# Substitutions at a minibinder interface with a glyoxalase-family protein

## The starting design and its pose

The starting design is a helical minibinder of 76 residues that rests its first and fourth helices against a glyoxalase/bleomycin resistance protein/dioxygenase from Pseudomonadota. All structures and outcomes here are computed, and none comes from a binding measurement.

Target sequence: MFRKVDHVSLTVEDIDEAIEFYTRVMGAELRYRMGPFDAREIPRGEDGRDWTDAHVQVPDARLNIAMLKLCENLGMELFQYDRPEDAATVPPRNCDVGARHICLQVDDVEAAINYLAENGCSAMAGPIVSEGGPAPDSLSWYVTDPFGHQMELVQYT

Starting binder sequence: NRKRRNSQVHQLIFQLMMMIKAGEELDVEDIAAQLMEIYGIDDDDPDIQEAVRKMRATDDGNEKINAVMDFFKRKQ

This is the structural model for those sequences.
């Protein structure tokens, strides 16, 4: 019944800054944008709920959407919510429930980390060396993008 | 009635968003036909004429959805 990963989604404070970063720095392709959508201006459904309440359980929202293609195989959906204005802006720590990251395979993890660090990302200590275990040998490295989202890079050796 | 029309427009807007996500092109004539059926109007209605003009003026699916939302606002 489940066939493939279609996309991941990130909520950001500024969608234009995120599109610029992912397209320029990470080579993503902007596929389309949608919005602004304002729940106050879209007709309510049959159950009387506004659009964003009905579909994502965020009532009375105003938002913009972009879909990017990252690498050959990953859709990346970006959301900017202008309402609700009290939405949290501090991303989860890696130990917090709900924390997630994407892992990108690279040919040279040290070069990729240096490149990302020069372009507004914050690299953690690394590389993490994995050898001699049941998993394939690899070098990996965690990095936080400018919007607070966690990434991991992996180089299989 | 108005509530039923609103629910039908809600469903249409969501369908158009899903078509954009699927990489499908939005068909202006089909959208206009659905709006005319929902509101019981024909192609001499000035609001439908303006919506069709806006949708035909662009290849951008988001701008076509905006034209539908503008049509709804005018019909409220």
């Amino acid at each position: 019944m489940f066939r493939k990963v279609d996309h991941v989604s990130l909520t950001v404070e500024d969608i234009d800054e995120a599109i610029e970063f992912y397209t320029r720095v990470m080579g993503a392709e902007l596929r389309y944008r949608m919005g602004p959508f304002d729940a106050r201006e879209i007709p309510r459904g049959e159950d009387g709920r506004d659009w964003t309440d009905a579909h994502v359980q965020v009532p009375d929202a105003r938002l913009n959407i972009a879909m990017l293609k990252l690498c050959e195989n990953l859709g990346m959906e970006l959301f900017q919510y202008d309402r609700p204005e009290d939405a949290a802006t501090v991303p989860p720590r890696n130990c917090d429930v709900g924390a997630r990251h994407i892992c990108l395979q690279v040919d040279d993890v040290e070069a990729a980390i240096n490149y990302l660090a020069e372009n507004g990302c914050s690299a953690m200590a690394g590389p993490i060396v994995s050898e001699g275990g049941p998993a394939p040998d690899s070098l990996s490295w965690y990095v936080t993008d400018p919007f607070g989202h966690q990434m991991e890079l992996v180089q299989y050796t | 009635n108005r509530k039923r029309r609103n629910s039908q427009v809600h469903q249409l807007i969501f369908q158009l968003m899903m078509m954009i996500k699927a990489g499908e092109e939005l068909d202006v004539e089909d959208i206009a036909a659905q709006l005319m059926e929902i509101y019981g109007i024909d192609d001499d209605d000035p609001d439908i004429q303006e919506a069709v003009r806006k949708m035909r003026a662009t290849d951008d699916g988001n701008e076509k959805i905006n034209a539908v939302m503008d049509f709804f606002k005018r019909k409220q």

The site centers on a target strand carrying Tyr32 and Met34, the following loop from Gly35 to Glu46, and the helical residues Trp51 and His55. Binder helix 1 spans all three parts, with His10 at the loop and Met17 against target Met34, Phe37 and Trp51. Helix 4 follows the strand and loop. Each variant is compared with the template, the best design so far, and residues below belong to the binder unless assigned to the target.

## Packing along the target strand and loop

Isoleucine in place of Asn62 ranks far lower than the template. Asn62, on helix 4, lies against target Arg33 and Met34 and hydrogen-bonds to the backbone of target Gly35. An isoleucine side chain cannot make that bond, which may explain why the variant has no reliable pose.

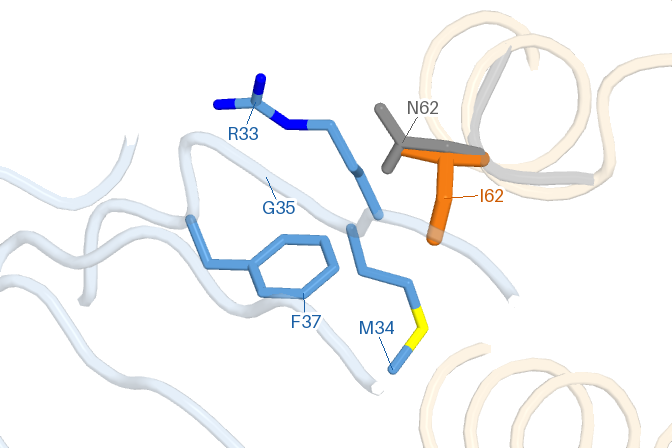
Isoleucine (orange) in place of Asn62 (gray), laid onto the template's pose, with target Arg33, Met34, Gly35 and Phe37 in blue. These views use one predicted model apiece and draw its polar contacts as dashes; some don't hold up in repeat predictions, and the text doesn't count them.

Leucines in place of both Ile20 and Phe72 are strongly disfavored by the calculation. In the template, Ile20 on helix 1 meets target Tyr32 and Met34, while Phe72 on helix 4 covers target Pro43. The variant cannot be placed with confidence. Both positions stay hydrophobic, suggesting a problem of shape, but neither substitution can be blamed individually.

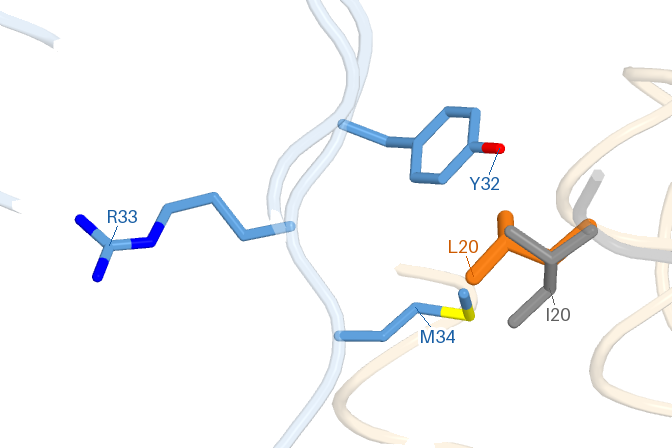
Leucine in place of Ile20, beside target Tyr32, Arg33 and Met34.

With alanine in place of Met69, the design scores far below the template. Methionine reaches from helix 4 to target Phe37 and Ile42. A methyl group is probably too short to cover this hydrophobic patch, and no dependable pose emerges.

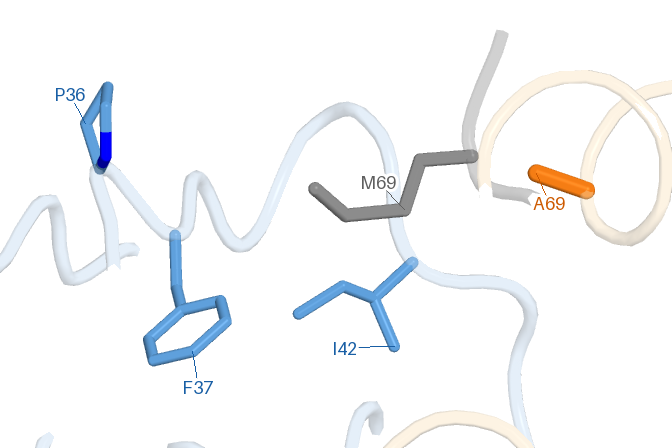
Alanine in place of Met69, with target Pro36, Phe37 and Ile42.

Arginine in place of Ile13 ranks far worse. The isoleucine, on helix 1, only grazes target Ile42 and Pro43, yet the variant's placement becomes uncertain. A long, charged side chain may be hard to accommodate in these largely nonpolar surroundings.

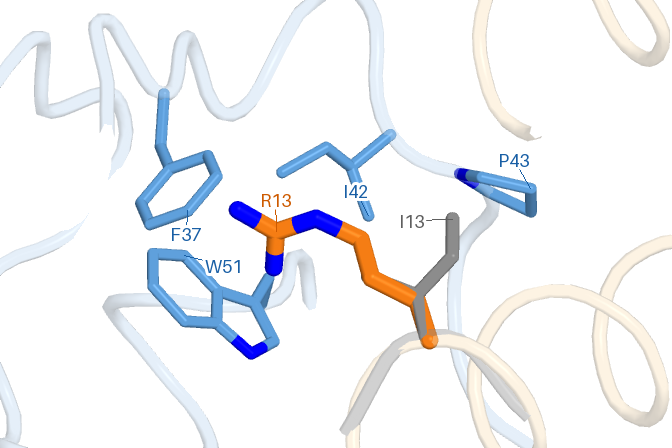
Arginine in place of Ile13, laid onto the template's pose near target Phe37, Ile42, Pro43 and Trp51.

Phenylalanine in place of Met69 ranks lower. The ring meets target Phe37 and Ile42 just as methionine does, so the contacts do not explain the decline. A rigid aromatic group may fit this patch less well than an aliphatic chain.

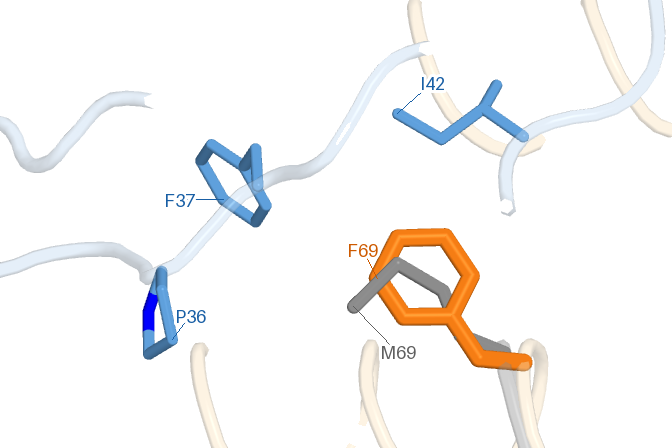
Phenylalanine in place of Met69, with target Pro36, Phe37 and Ile42.

Isoleucine in place of Phe72 scores about level with the template. It keeps the contact with target Pro43, while nearby Met69 exchanges target Phe37 for target Glu41. Covering the proline apparently does not require an aromatic ring. The substitution is not carried forward.

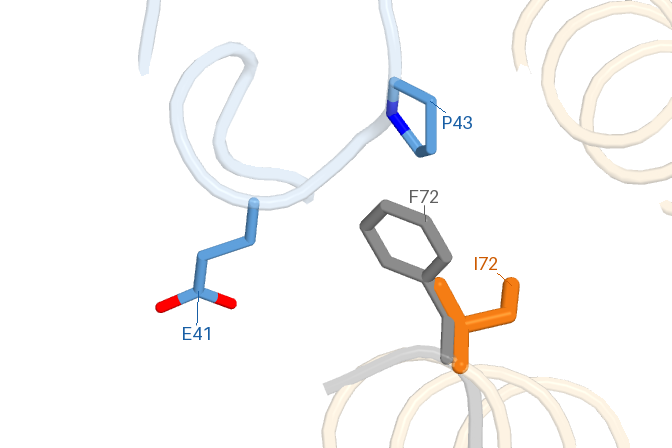
Isoleucine in place of Phe72, near target Glu41 and Pro43.

## Polar contacts at the strand and loop backbone

Glutamines in place of His10 and Asn62 leave the ranking about the same, and the template stands. His10 lies along target Pro43 to Gly45 and Trp51, hydrogen-bonding to the loop backbone and target His55. Gln10 keeps only the packing and backbone bond at target Pro43. Gln62 preserves the bond to target Gly35 and now rests on target Gly35 and Phe37.

Elsewhere, Ser7 loses its bond to target Glu46, Ile20 leaves target Tyr32, and Met69 leaves target Phe37. That these losses are tolerated suggests the retained backbone bonds matter more.

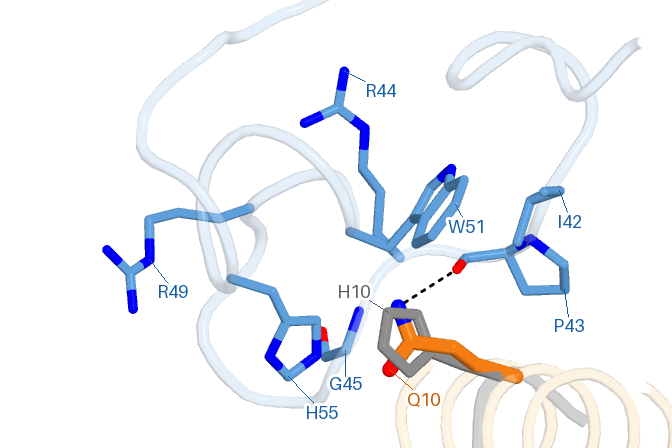
Glutamine in place of His10, with target Pro43, Arg44, Gly45, Trp51 and His55.

Leucine in place of Asn62 is heavily disfavored by the calculation, and its pose is unresolved. Leucine is close to asparagine in size but cannot hydrogen-bond to target Gly35. As with isoleucine, the missing amide is the likely cause.

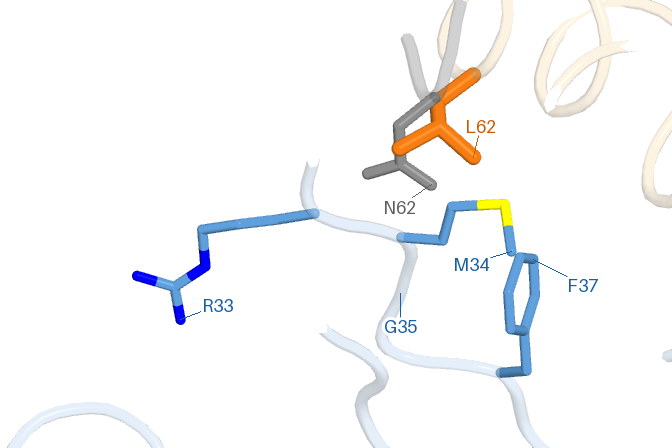
Leucine in place of Asn62, beside target Arg33, Met34, Gly35 and Phe37.

Alanine in place of Lys21, combined with histidine in place of Asn62, ranks far lower and yields no trustworthy pose. Alanine removes a helix 1 side chain that lies on target Tyr32 and Met34 and forms a salt bridge with target Glu77. Histidine can hydrogen-bond, but its ring may present the wrong geometry to target Gly35. The two effects cannot be separated.

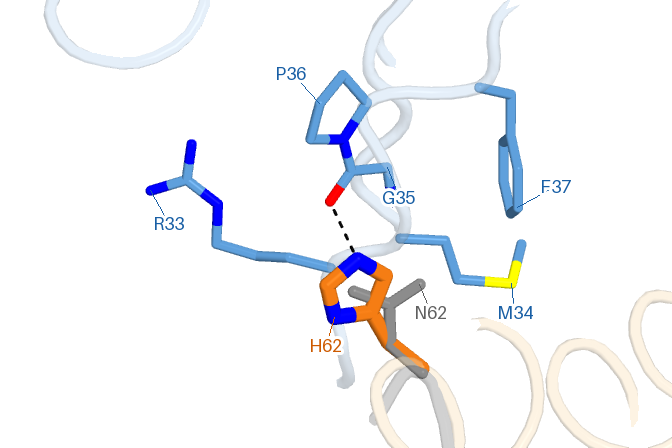
Histidine in place of Asn62, along target Arg33 to Phe37.

Arginine in place of Lys21, combined with glutamine in place of Asn66, ranks higher. Arg21 stays on target Tyr32 but gives up lysine's contact with target Met34 and its salt bridge to target Glu77. On helix 4, where Asn66 scarcely reaches target Gly35, the longer Gln66 hydrogen-bonds to the backbone of target Gly35 and Pro36. That added reach is a plausible benefit, although neither substitution is tested alone. Both enter the template.

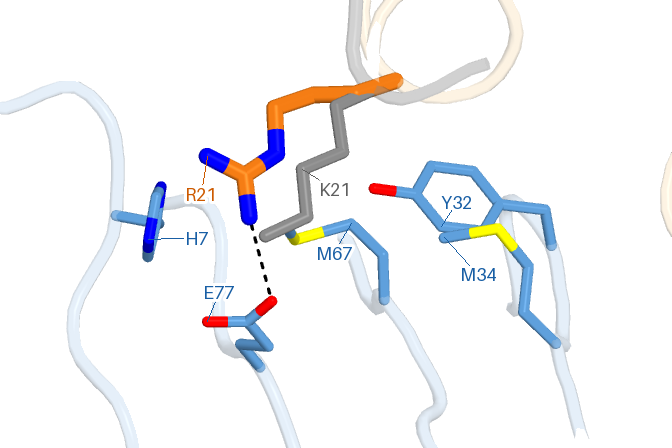
Arginine in place of Lys21, with target His7, Tyr32, Met34 and Glu77.

## The target helix and the adjoining loop

Asparagine in place of Phe14, with methionine in place of Gln76, scores below the new template. On helix 1, the packing of Phe14 against target His55 gives way to hydrogen bonds with target Trp51 and His55. Position 76, at the chain's end, has no persistent target contact in either form. The new bonds may not repay the cost of taking an amide out of water, though an effect of Met76 cannot be excluded.

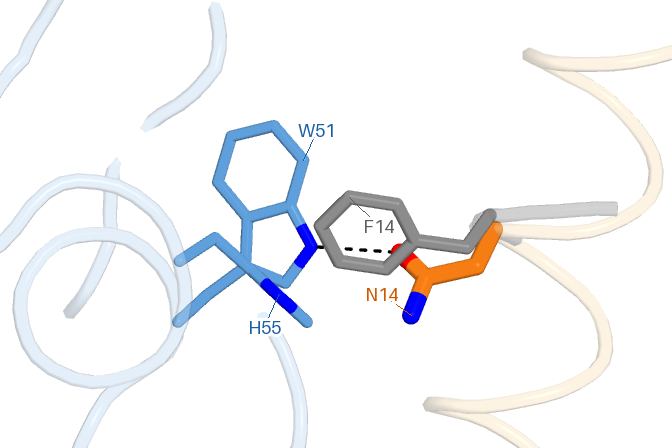
Asparagine in place of Phe14, beside target Trp51 and His55.

Valine in place of Phe14 ranks roughly even with the template and is not retained. The smaller side chain only brushes target Trp51 and His55, so the ring's contact with that histidine appears dispensable.

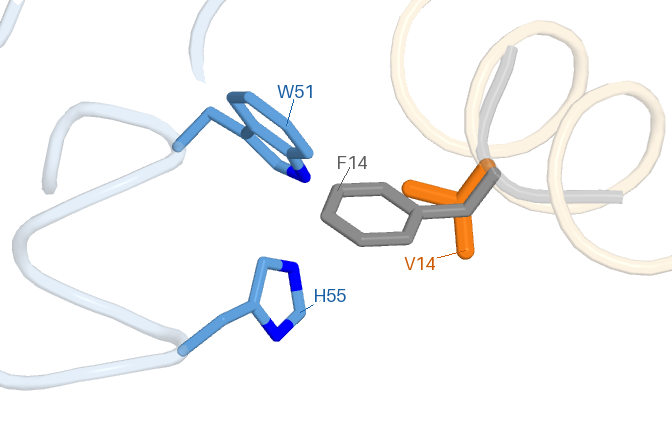
Valine in place of Phe14, beside target Trp51 and His55.

A variant with asparagine in place of His10 and tyrosine in place of Met69 ranks worse, and its pose differs. Position 10 leaves the region around target Pro43 and His55 for target Met34, Gly35 and Phe37, bonding to the glycine backbone. Position 69 moves from target Phe37 and Ile42 to target Tyr32 and Arg33. These contacts reflect a repositioned binder and say little about how either side chain fits the original site.

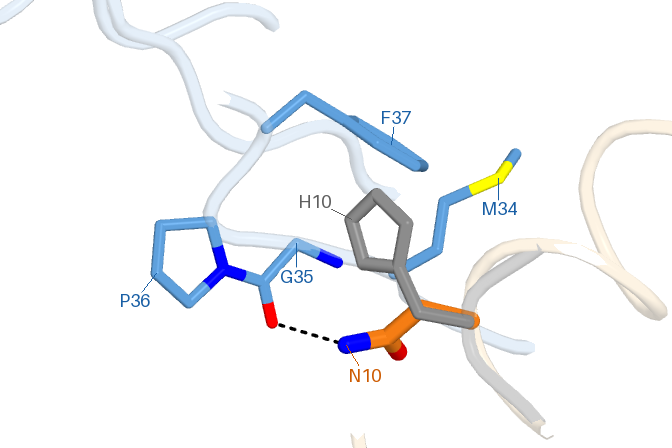
Asparagine in place of His10, with the template binder laid onto the new pose near target Met34 to Phe37.

Asparagine in place of Lys73 scores far below the template. The lysine, late in helix 4, lies against target Glu41 and forms a salt bridge with it. A short, neutral amide offers neither the reach nor the charge, a likely reason that the variant finds no convincing pose.

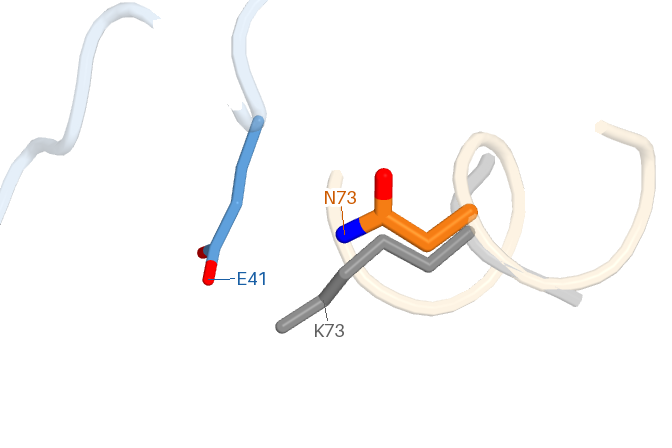
Asparagine in place of Lys73, near target Glu41.

Glutamate in place of Asn62 is strongly disfavored by the calculation. It still touches target Met34 but loses the packing and bond at target Gly35, and Gln66 loses its bond to target Pro36. Unlike an amide, a carboxylate cannot donate a hydrogen bond, so it is probably a poor partner for the loop's backbone carbonyls.

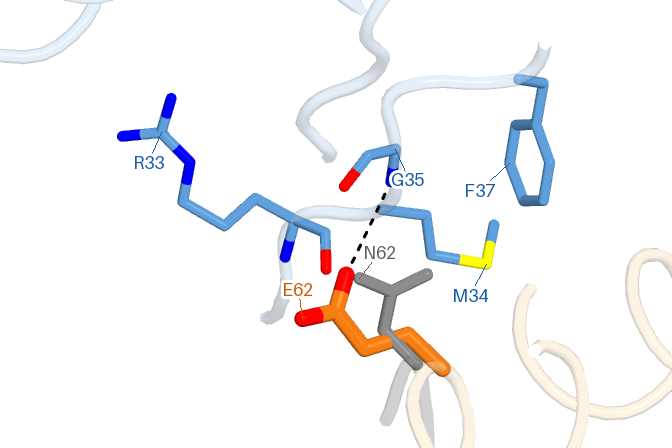
Glutamate in place of Asn62, with target Arg33, Met34, Gly35 and Phe37.

## Along binder helices 1 and 4

Lysine in place of Arg4 makes essentially no difference to the ranking, and Arg4 stays. The substitution keeps a positive charge near the start of helix 1, where neither side chain has lasting contact with the target.

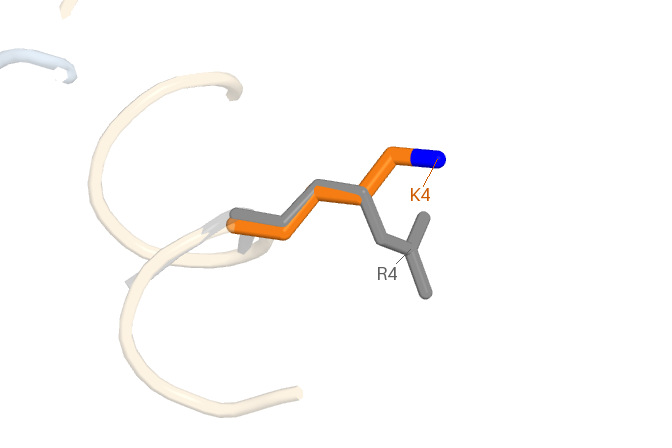
Lysine in place of Arg4, with no target residue close enough to be drawn.

Asparagine in place of His10, together with tyrosine in place of Ile65, ranks far worse, with no reliable placement. Asparagine may be too short to reproduce histidine's bonds to target Pro43 and His55. Tyrosine may crowd the spot where Ile65, on helix 4, lightly touches target Met34 and Phe37. Either or both could be responsible.

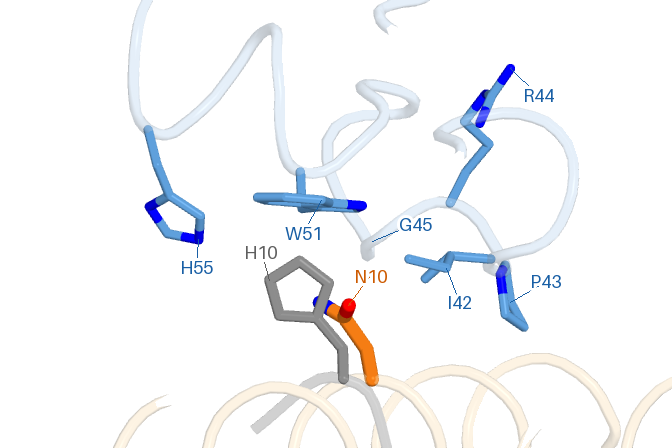
Asparagine in place of His10, near target Ile42 to Gly45, Trp51 and His55.

Tyrosine in place of Phe14 scores on a par with the template and is not adopted. Both rings rest on target His55, and the added hydroxyl gains no contact.

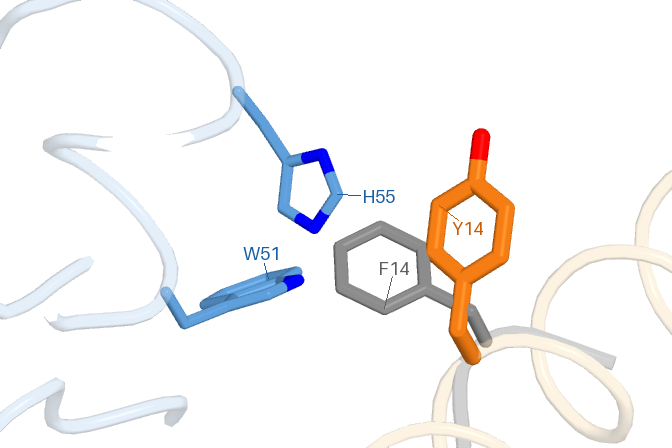
Tyrosine in place of Phe14, beside target Trp51 and His55.

Leucine in place of Met69 is favored by the calculation and joins the template. It keeps the contacts with target Phe37 and Ile42, while Asn6 loses touch with target Pro43 and His10 loses its bond to target His55. The contacts alone do not explain the gain. Leucine may fill the patch with less flexibility than methionine and less bulk than an aromatic ring.

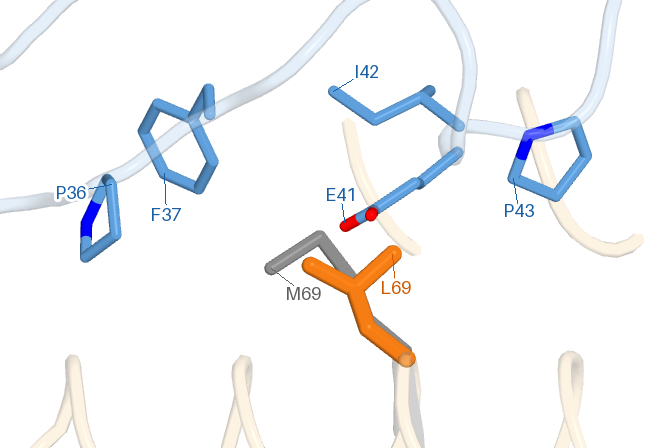
Leucine in place of Met69, with target Pro36, Phe37, Glu41, Ile42 and Pro43.

## The whole interface

The best design carries arginine in place of Lys21, glutamine in place of Asn66 and leucine in place of Met69. It ranks far higher than the starting design, and its interface is predicted with confidence. In this model, Arg21 also forms a salt bridge with target Asp6 and a hydrogen bond with target His7, while Gln66 keeps its backbone bond only to target Pro36. Ile13 rests on target Pro43, and Ile65 on target Phe37.

Final binder sequence: NRKRRNSQVHQLIFQLMMMIRAGEELDVEDIAAQLMEIYGIDDDDPDIQEAVRKMRATDDGNEKIQAVLDFFKRKQ

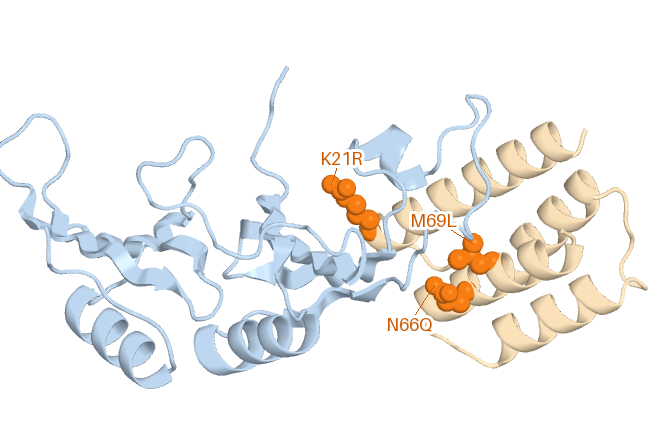
The final complex, with the target in pale blue, the binder in pale orange and side chains that differ from the start as orange spheres.

The predictions favor a binder that offers neutral amides to the target's loop backbone: asparagine at position 62, or possibly glutamine, and Gln66 in combination with Arg21. They also favor a medium-sized aliphatic residue at position 69, best of all leucine, over target Phe37 and Ile42, and a positively charged Lys73 opposite target Glu41. His10 supplies a backbone bond at target Pro43, and nonpolar residues at positions 13, 17, 20, 65 and 72 complete the modelled packing, although Met17 is never varied.

Position 4 tolerates lysine, position 14 valine or tyrosine, and position 72 isoleucine. The predictions argue against hydrophobic or acidic residues at 62, very small or aromatic residues at 69, arginine at 13 and asparagine at 73. On the weaker evidence of paired substitutions, they also discourage asparagine at 10 or 14, and leucines at 20 and 72 together.